User: The target is a putative transcriptional regulator of the XRE family, from Cyanophyceae.

Target sequence: MIKNNIKSLMEAQGLTRYRLWKDTKLNRETAYRLYDDPDYIPSKSVMECLWKTYRWQPAQYIFCIPEELTQQAV

Starting nanobody: QVQLQESGGGLVQAGGSLRLSCAASGSLSGFFQMGWYRQAPGKEREFVAGISDDGRIFYADSVKGRFTISRDNAKNTVYLQMNSLKPEDTAVYYCAVVFFLRAGGGYPGGGLEYYWGQGTQVTVSS

Predicted starting complex, target first:
Amino acid sequence: MIKNNIKSLMEAQGLTRYRLWKDTKLNRETAYRLYDDPDYIPSKSVMECLWKTYRWQPAQYIFCIPEELTQQAV
Amino acid sequence: QVQLQESGGGLVQAGGSLRLSCAASGSLSGFFQMGWYRQAPGKEREFVAGISDDGRIFYADSVKGRFTISRDNAKNTVYLQMNSLKPEDTAVYYCAVVFFLRAGGGYPGGGLEYYWGQGTQVTVSS
């Protein structure tokens, strides 16, 4: 399973969905989805926007998770 | 493993200043952030300020313009200069190191790993 972990990265840096939206100038639905939806895989252009805005490398928020672990409660 | 030691807390009157320090021992490499979180009585721990390994700085909105984070790379030490202190800044302040891409990559942690100091009390009297 491929997941994004932008939520955890944002929480570590004190960023809200609103702040992400305003800083990146992405459309609101896309910016909020980055935080809200761990199954959302951002496009190349969205990932380049995150780089320009926060210097986040894709490897900090995109990873593969074994399928047997994707059902964990925690 | 990383060990963190905070210092610089204390009692201060409103409008005053304090400077917190946090020294990290152990290995600091790769993608990481050093920073400060705080927890007031009856509240959840909240982010205050952070500085990433590449020097980008983040502040909570409640402290922007009053607090300044800095880092001495040679000493693996982070500082928080707190000016114009208010009673609502009263809390235990925790230094933290966050590693982003730790080996083992397990869900739900998603590669993030936190190391915390023991905390230092900041009390701002009115």

Expert: All structures and effects described here come from computation, and none is measured by experiment.

User: Numbering sequentially along each chain, what do the binder substitutions G109Q and L112N do?

Expert: Both lie in CDR3, where G109 grazes target N5 and L112 rests against target S8. The mutant is predicted to bind worse, so the starting design remains the running best. It has no reliable pose to inspect, but losing either glycine's flexibility or leucine's nonpolar surface could be responsible.

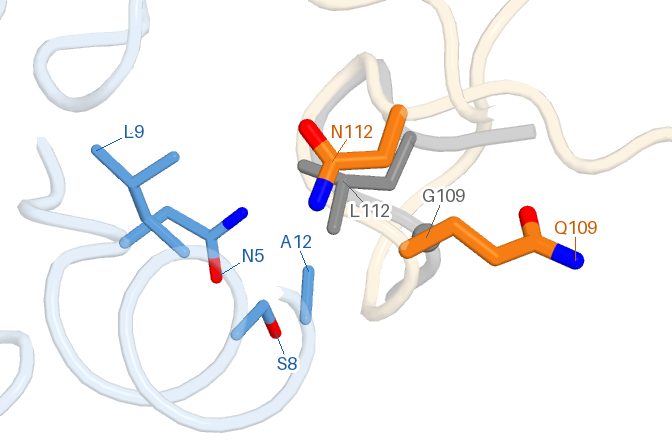
Binder substitutions L112N and G109Q, with old side chains in gray, new ones in orange and target N5, S8, L9 and A12 in blue. Each close-up shows one of several predicted models, with close polar atoms joined by dashes; only those that persist from model to model count as bonds in the text.

User: What about Q33Y with L101H?

Expert: In CDR1, Q33 hydrogen-bonds to target Q13 and the backbone of A12, while L101 in CDR3 lies against target A59 and Q60. Predicted affinity falls, and the binder's placement becomes uncertain. Tyrosine may be unable to reproduce the amide's hydrogen bonds, though the polar histidine could also contribute.

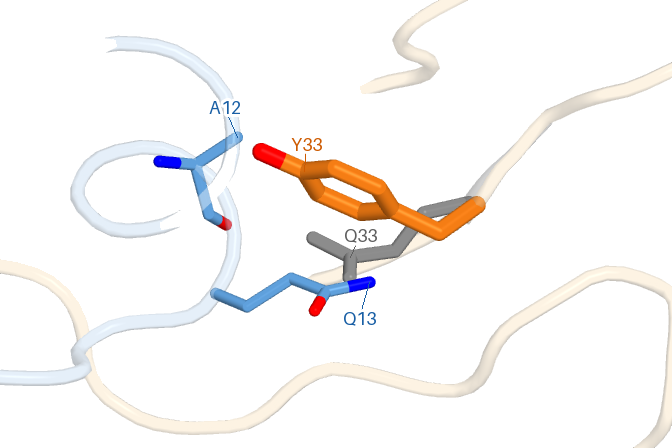
Q33Y laid onto the earlier pose, with target A12 and Q13.

User: And L101F alone?

Expert: This exchanges the leucine on target A59 and Q60 for an aromatic ring. It is predicted to be tolerated, with no real change, and is not kept. F101 touches target A59 and F63, apparently trading one contact for a comparable one.

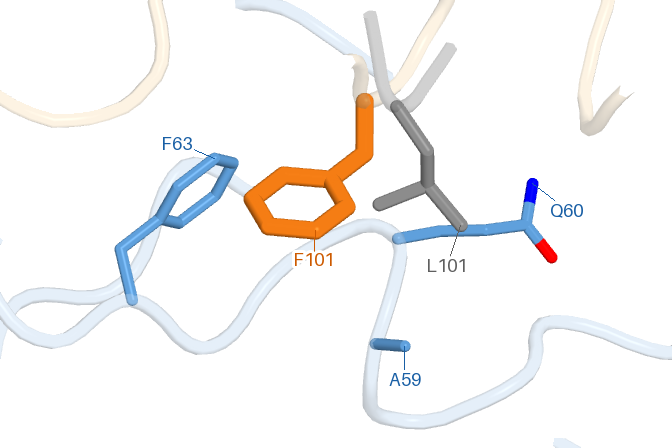
L101F with target A59, Q60 and F63.

User: How does F58T fare with Y107L?

Expert: F58 in CDR2 nestles against target Q13, L15 and Y54, and Y107 in CDR3 meets target I65. The pair gives a predicted loss. No dependable pose emerges; threonine is probably too small to cover the ring's patch, but this mutant cannot separate the two effects.

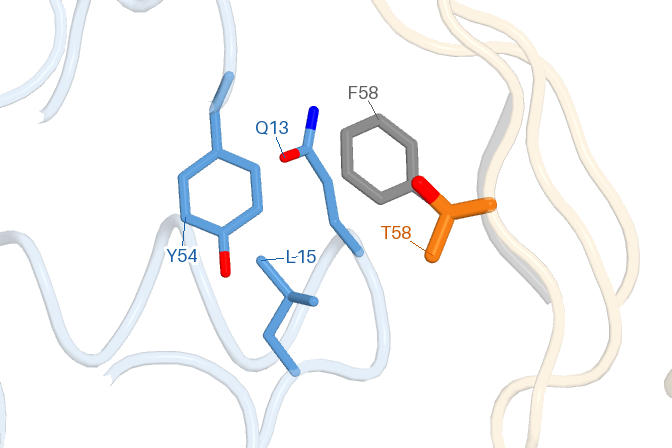
F58T laid onto the earlier pose, with target Q13, L15 and Y54.

User: What does Y107S do?

Expert: It removes the ring that leans on target I65. Predicted affinity is about level, and the running best stays. S107 has no lasting contact, while binder F100 picks up target Q60. The tyrosine seems dispensable, or else the new contact makes up for it.

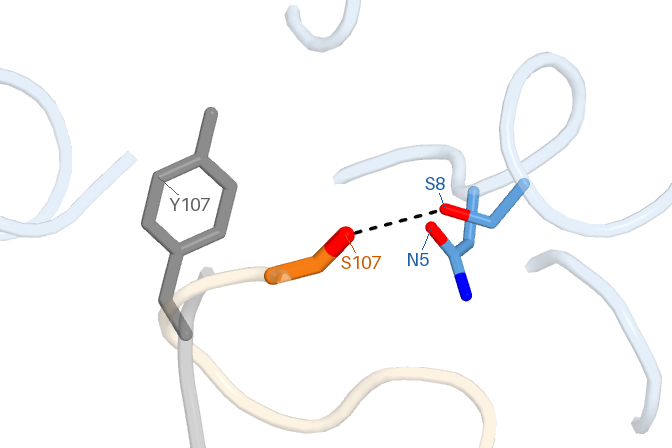
Y107S, with the old binder laid onto the new pose, beside target N5 and S8.

User: What happens with F58L and F100M?

Expert: Binder F58 covers target Q13, L15 and Y54, and F100 in CDR3 sits against target L9. This mutant is a poorer predicted binder and cannot be placed with confidence. Both replacements are hydrophobic, which suggests that ring shape or size matters at one or both sites.

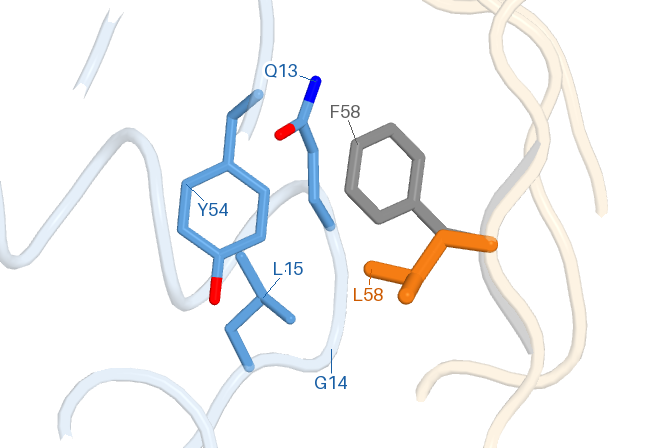
F58L laid onto the earlier pose, with target Q13, G14, L15 and Y54.

User: And R56A together with L101F?

Expert: R56 in CDR2 hydrogen-bonds to the target backbone at T53 and Y54 and lies along Y54 and R55; binder L101 contacts target A59 and Q60. The combination is predicted to be damaging, and its pose is unresolved. Since L101F alone is tolerated, R56A is the likely cause: alanine has neither the reach nor a side-chain donor for those bonds.

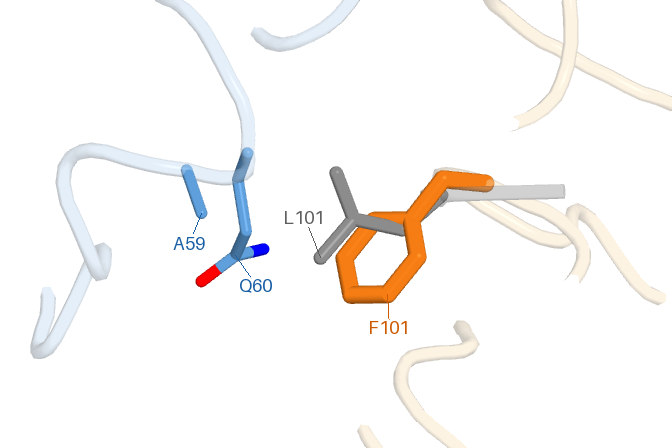
L101F laid onto the earlier pose, with target A59 and Q60.

User: What comes of F31L with F100V?

Expert: F31 in CDR1 touches target Q57 and Q60, and binder F100 touches target L9. Predicted affinity falls below that of the starting design. There is no trustworthy pose, but both substitutions shrink a side chain, so either might leave a gap.

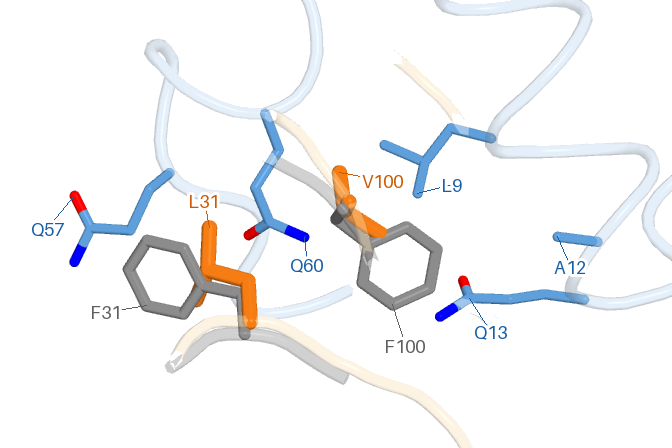
F100V and F31L laid onto the earlier pose, with target L9, A12, Q13, Q57 and Q60.

User: How about Q33R and P108D?

Expert: Binder Q33 bonds to target Q13 and the A12 backbone, whereas P108 in CDR3 makes no persistent contact. The result is a predicted loss, without a settled binding mode. Arginine, like tyrosine, may fit poorly where glutamine's amide sits, although removing the proline could also disturb the loop.

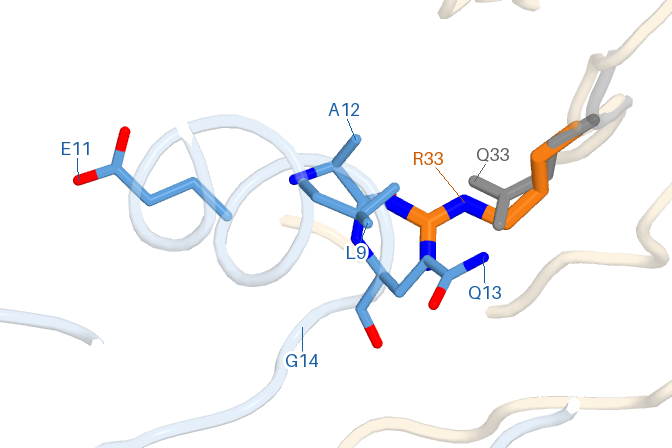
Q33R laid onto the earlier pose, with target L9, E11, A12, Q13 and G14.

User: What does F58S do by itself?

Expert: It takes the ring off target Q13, L15 and Y54. The mutant is predicted to bind worse, and its placement is unreliable. Here the loss belongs to position 58 alone. As with the threonine and leucine mutants, a reasonable inference is that this patch needs a broad, flat side chain.

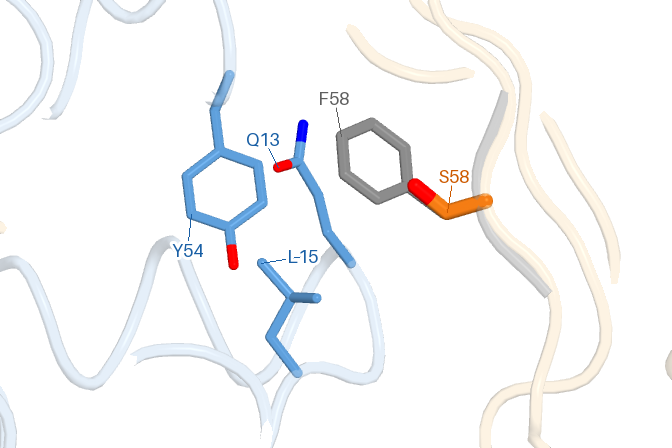
F58S laid onto the earlier pose, with target Q13, L15 and Y54.

User: And F31L by itself?

Expert: It takes the ring off target Q57 and Q60. Predicted affinity rises, and this mutant becomes the running best. L31 keeps the contact with target Q60, which binder F100 now reaches too, perhaps because the smaller leucine leaves it room. This also points to F100V as the problem in the earlier pair.

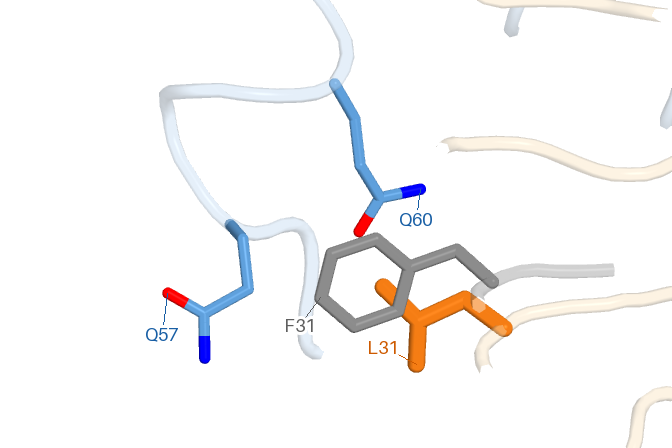
F31L with target Q57 and Q60.

User: On that background, what do F100L and Y114L do?

Expert: Binder F100 now lies against target L9, Q13 and Q60, while Y114 in CDR3 only brushes target S8 and A12. The predicted loss is large, and no convincing pose remains. F100's more extensive contacts make it the stronger suspect, though Y114L may contribute.

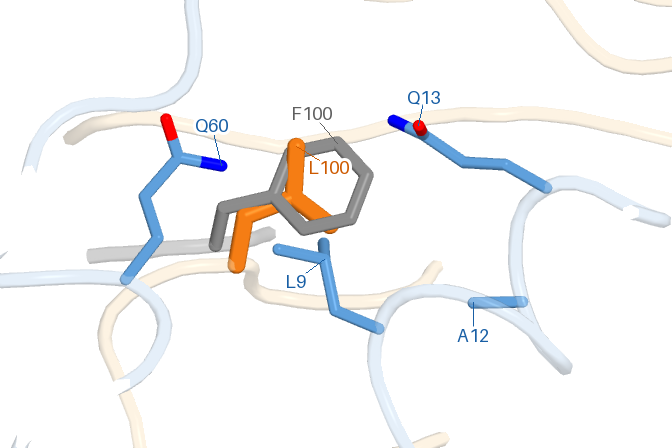
F100L with target L9, A12, Q13 and Q60.

User: What about L101A with G110S?

Expert: Binder L101 rests on target A59 and Q60, and G110, also in CDR3, skims target N5, Q60 and F63. The pair is predicted to be advantageous, and both join F31L in the running best. A101 retains target A59, while S110 has no stable contact. Elsewhere, binder L31 gains target Q57, binder Y107 meets target L69, and D54 in CDR2 forms a salt bridge with target R55. The binder may be settling differently, but neither substitution can take the credit alone.

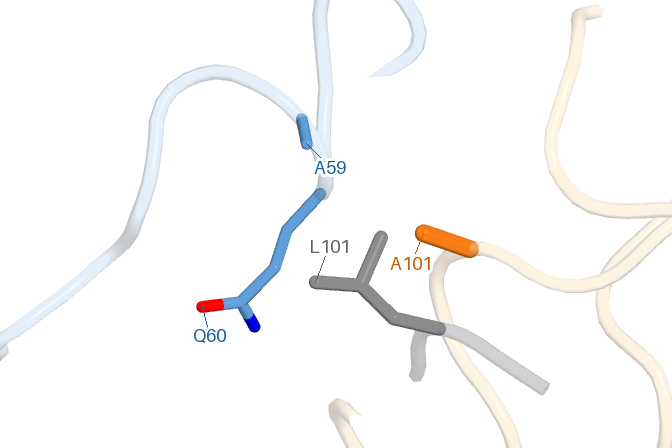
L101A with target A59 and Q60.

User: How do R56K and Y114F fare?

Expert: At this point binder R56 bonds to the target's T53 backbone and leans on its Y54, and binder Y114 has only a glancing contact with target A12. The mutant is a far better predicted binder and takes over as the running best. K56 preserves the arginine's contacts and adds target R55, F114 still just grazes target A12, and binder Y107 loses target L69. Lysine may fit more comfortably while still donating a hydrogen bond, but these modest changes do not explain the size of the gain or show which substitution supplies it.

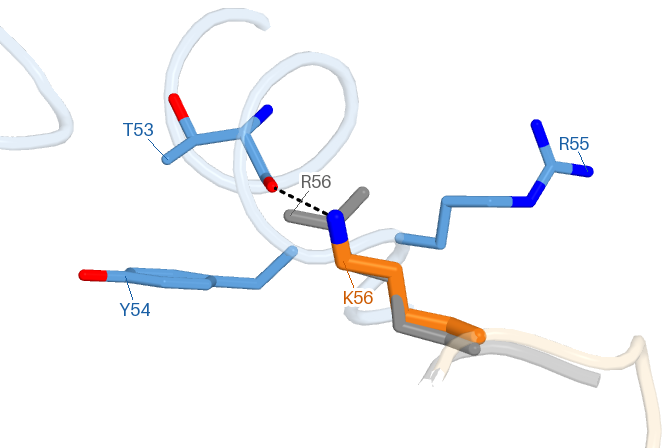
R56K with target T53, Y54 and R55.

User: What is the effect of F100I?

Expert: The phenylalanine spans target L9 and Q60. Predicted affinity falls sharply, and the binder has no well-defined position. Isoleucine is hydrophobic but smaller and branched near the backbone, so it probably cannot fill the ring's space.

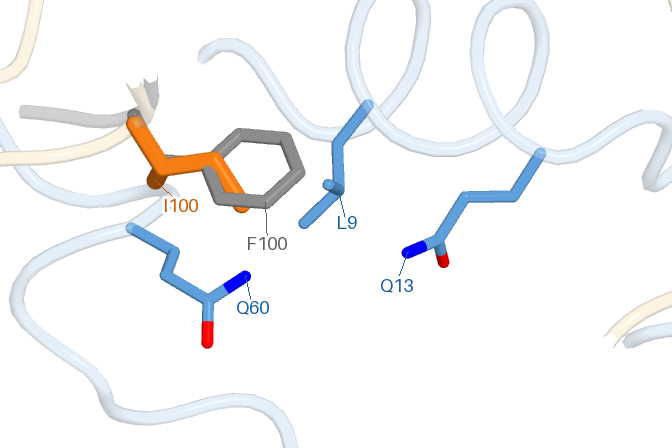
F100I laid onto the earlier pose, with target L9, Q13 and Q60.

User: And F58L with Y107R?

Expert: Binder F58 still covers target Q13, L15 and Y54, while binder Y107 now has no regular partner. This mutant is predicted to bind much worse. Its pose is too uncertain to read, but the earlier results at position 58 make the loss of that ring a plausible reason.

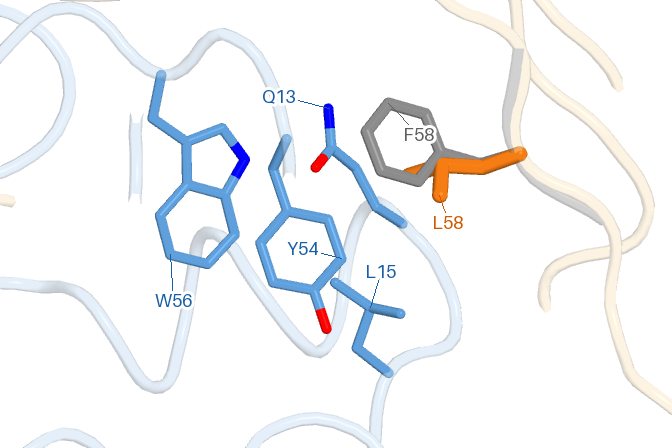
F58L laid onto the earlier pose, with target Q13, L15, Y54 and W56.

User: What does F100T do?

Expert: It replaces the ring on target L9 and Q60 with a small polar group. The substitution is predicted to be severely damaging. Yet T100 touches both residues and adds a hydrogen bond to Q60, which binder A101 now contacts too, so the contacts do not account for the loss. Presumably threonine buries much less nonpolar surface, and a hydrogen bond that competes with water is poor compensation.

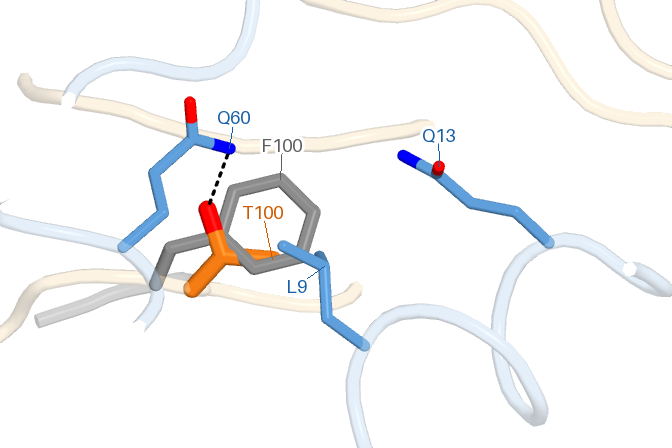
F100T with target L9, Q13 and Q60.

User: What about Y107R alone?

Expert: The tyrosine has no consistent target contact in the running best. Predicted affinity is essentially unchanged, so the substitution is not carried forward. R107 hydrogen-bonds to target S8, perhaps too exposed a bond to add much. Its neutrality implicates F58L in the large loss when the two are combined.

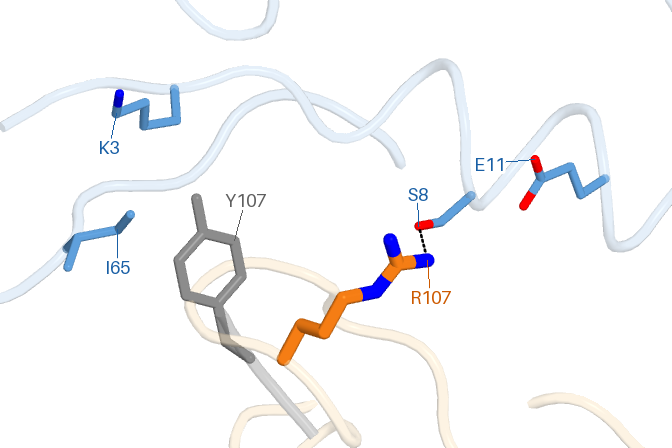
Y107R with target K3, S8, E11 and I65.

User: Which design is best overall?

Expert: The one carrying F31L, R56K, L101A, G110S and Y114F. It is predicted to bind far better than the starting nanobody, and its interface is modelled with confidence.

Final sequence: QVQLQESGGGLVQAGGSLRLSCAASGSLSGLFQMGWYRQAPGKEREFVAGISDDGKIFYADSVKGRFTISRDNAKNTVYLQMNSLKPEDTAVYYCAVVFFARAGGGYPGSGLEFYWGQGTQVTVSS

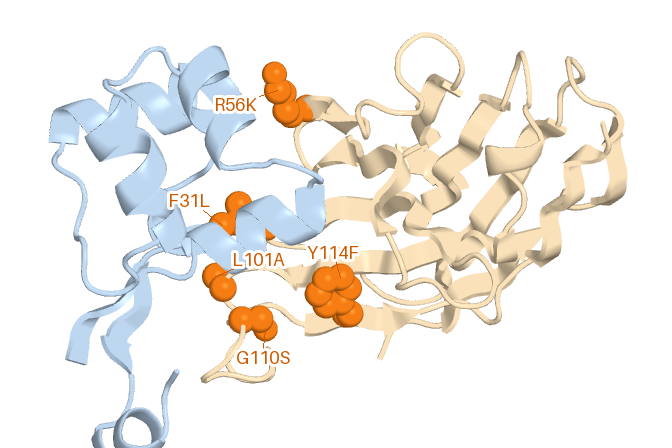
The whole final complex, with the target in pale blue, the binder in pale orange and side chains that differ from the start as orange spheres.

User: What does this target want from a binder?

Expert: The predictions favor two aromatic anchors: binder F58 on target Q13, L15 and Y54, and binder F100 on target L9 and Q60. Every mutant replacing either loses predicted affinity, even when the replacement is hydrophobic.

They also favor a long hydrogen-bond donor at binder position 56 that reaches the target's T53 backbone, with lysine doing best when accompanied by F114. Nearby, binder D54 pairs with target R55. Binder Q33 seems worth keeping for its bonds to target A12 and Q13, although it is only changed in pairs. Framework Y37 bonds to the target's A12 backbone and framework F47 covers target A12 to G14, but neither is varied.

Around target Q57 to Q60, the predictions prefer leucine to phenylalanine at binder position 31. Position 101 accepts nonpolar residues of different sizes, with alanine favored in combination with S110. In the final model, that serine's backbone bonds to target N5, and binder L112 rests on target S8. Binder position 107 is permissive, accepting serine or arginine.

The predictions argue against removing either anchor ring, cutting position 56 back to alanine and, less certainly, enlarging Q33 or making L112 polar. Nor do they reward an added hydrogen bond for its own sake, least of all at the cost of an anchor's packing.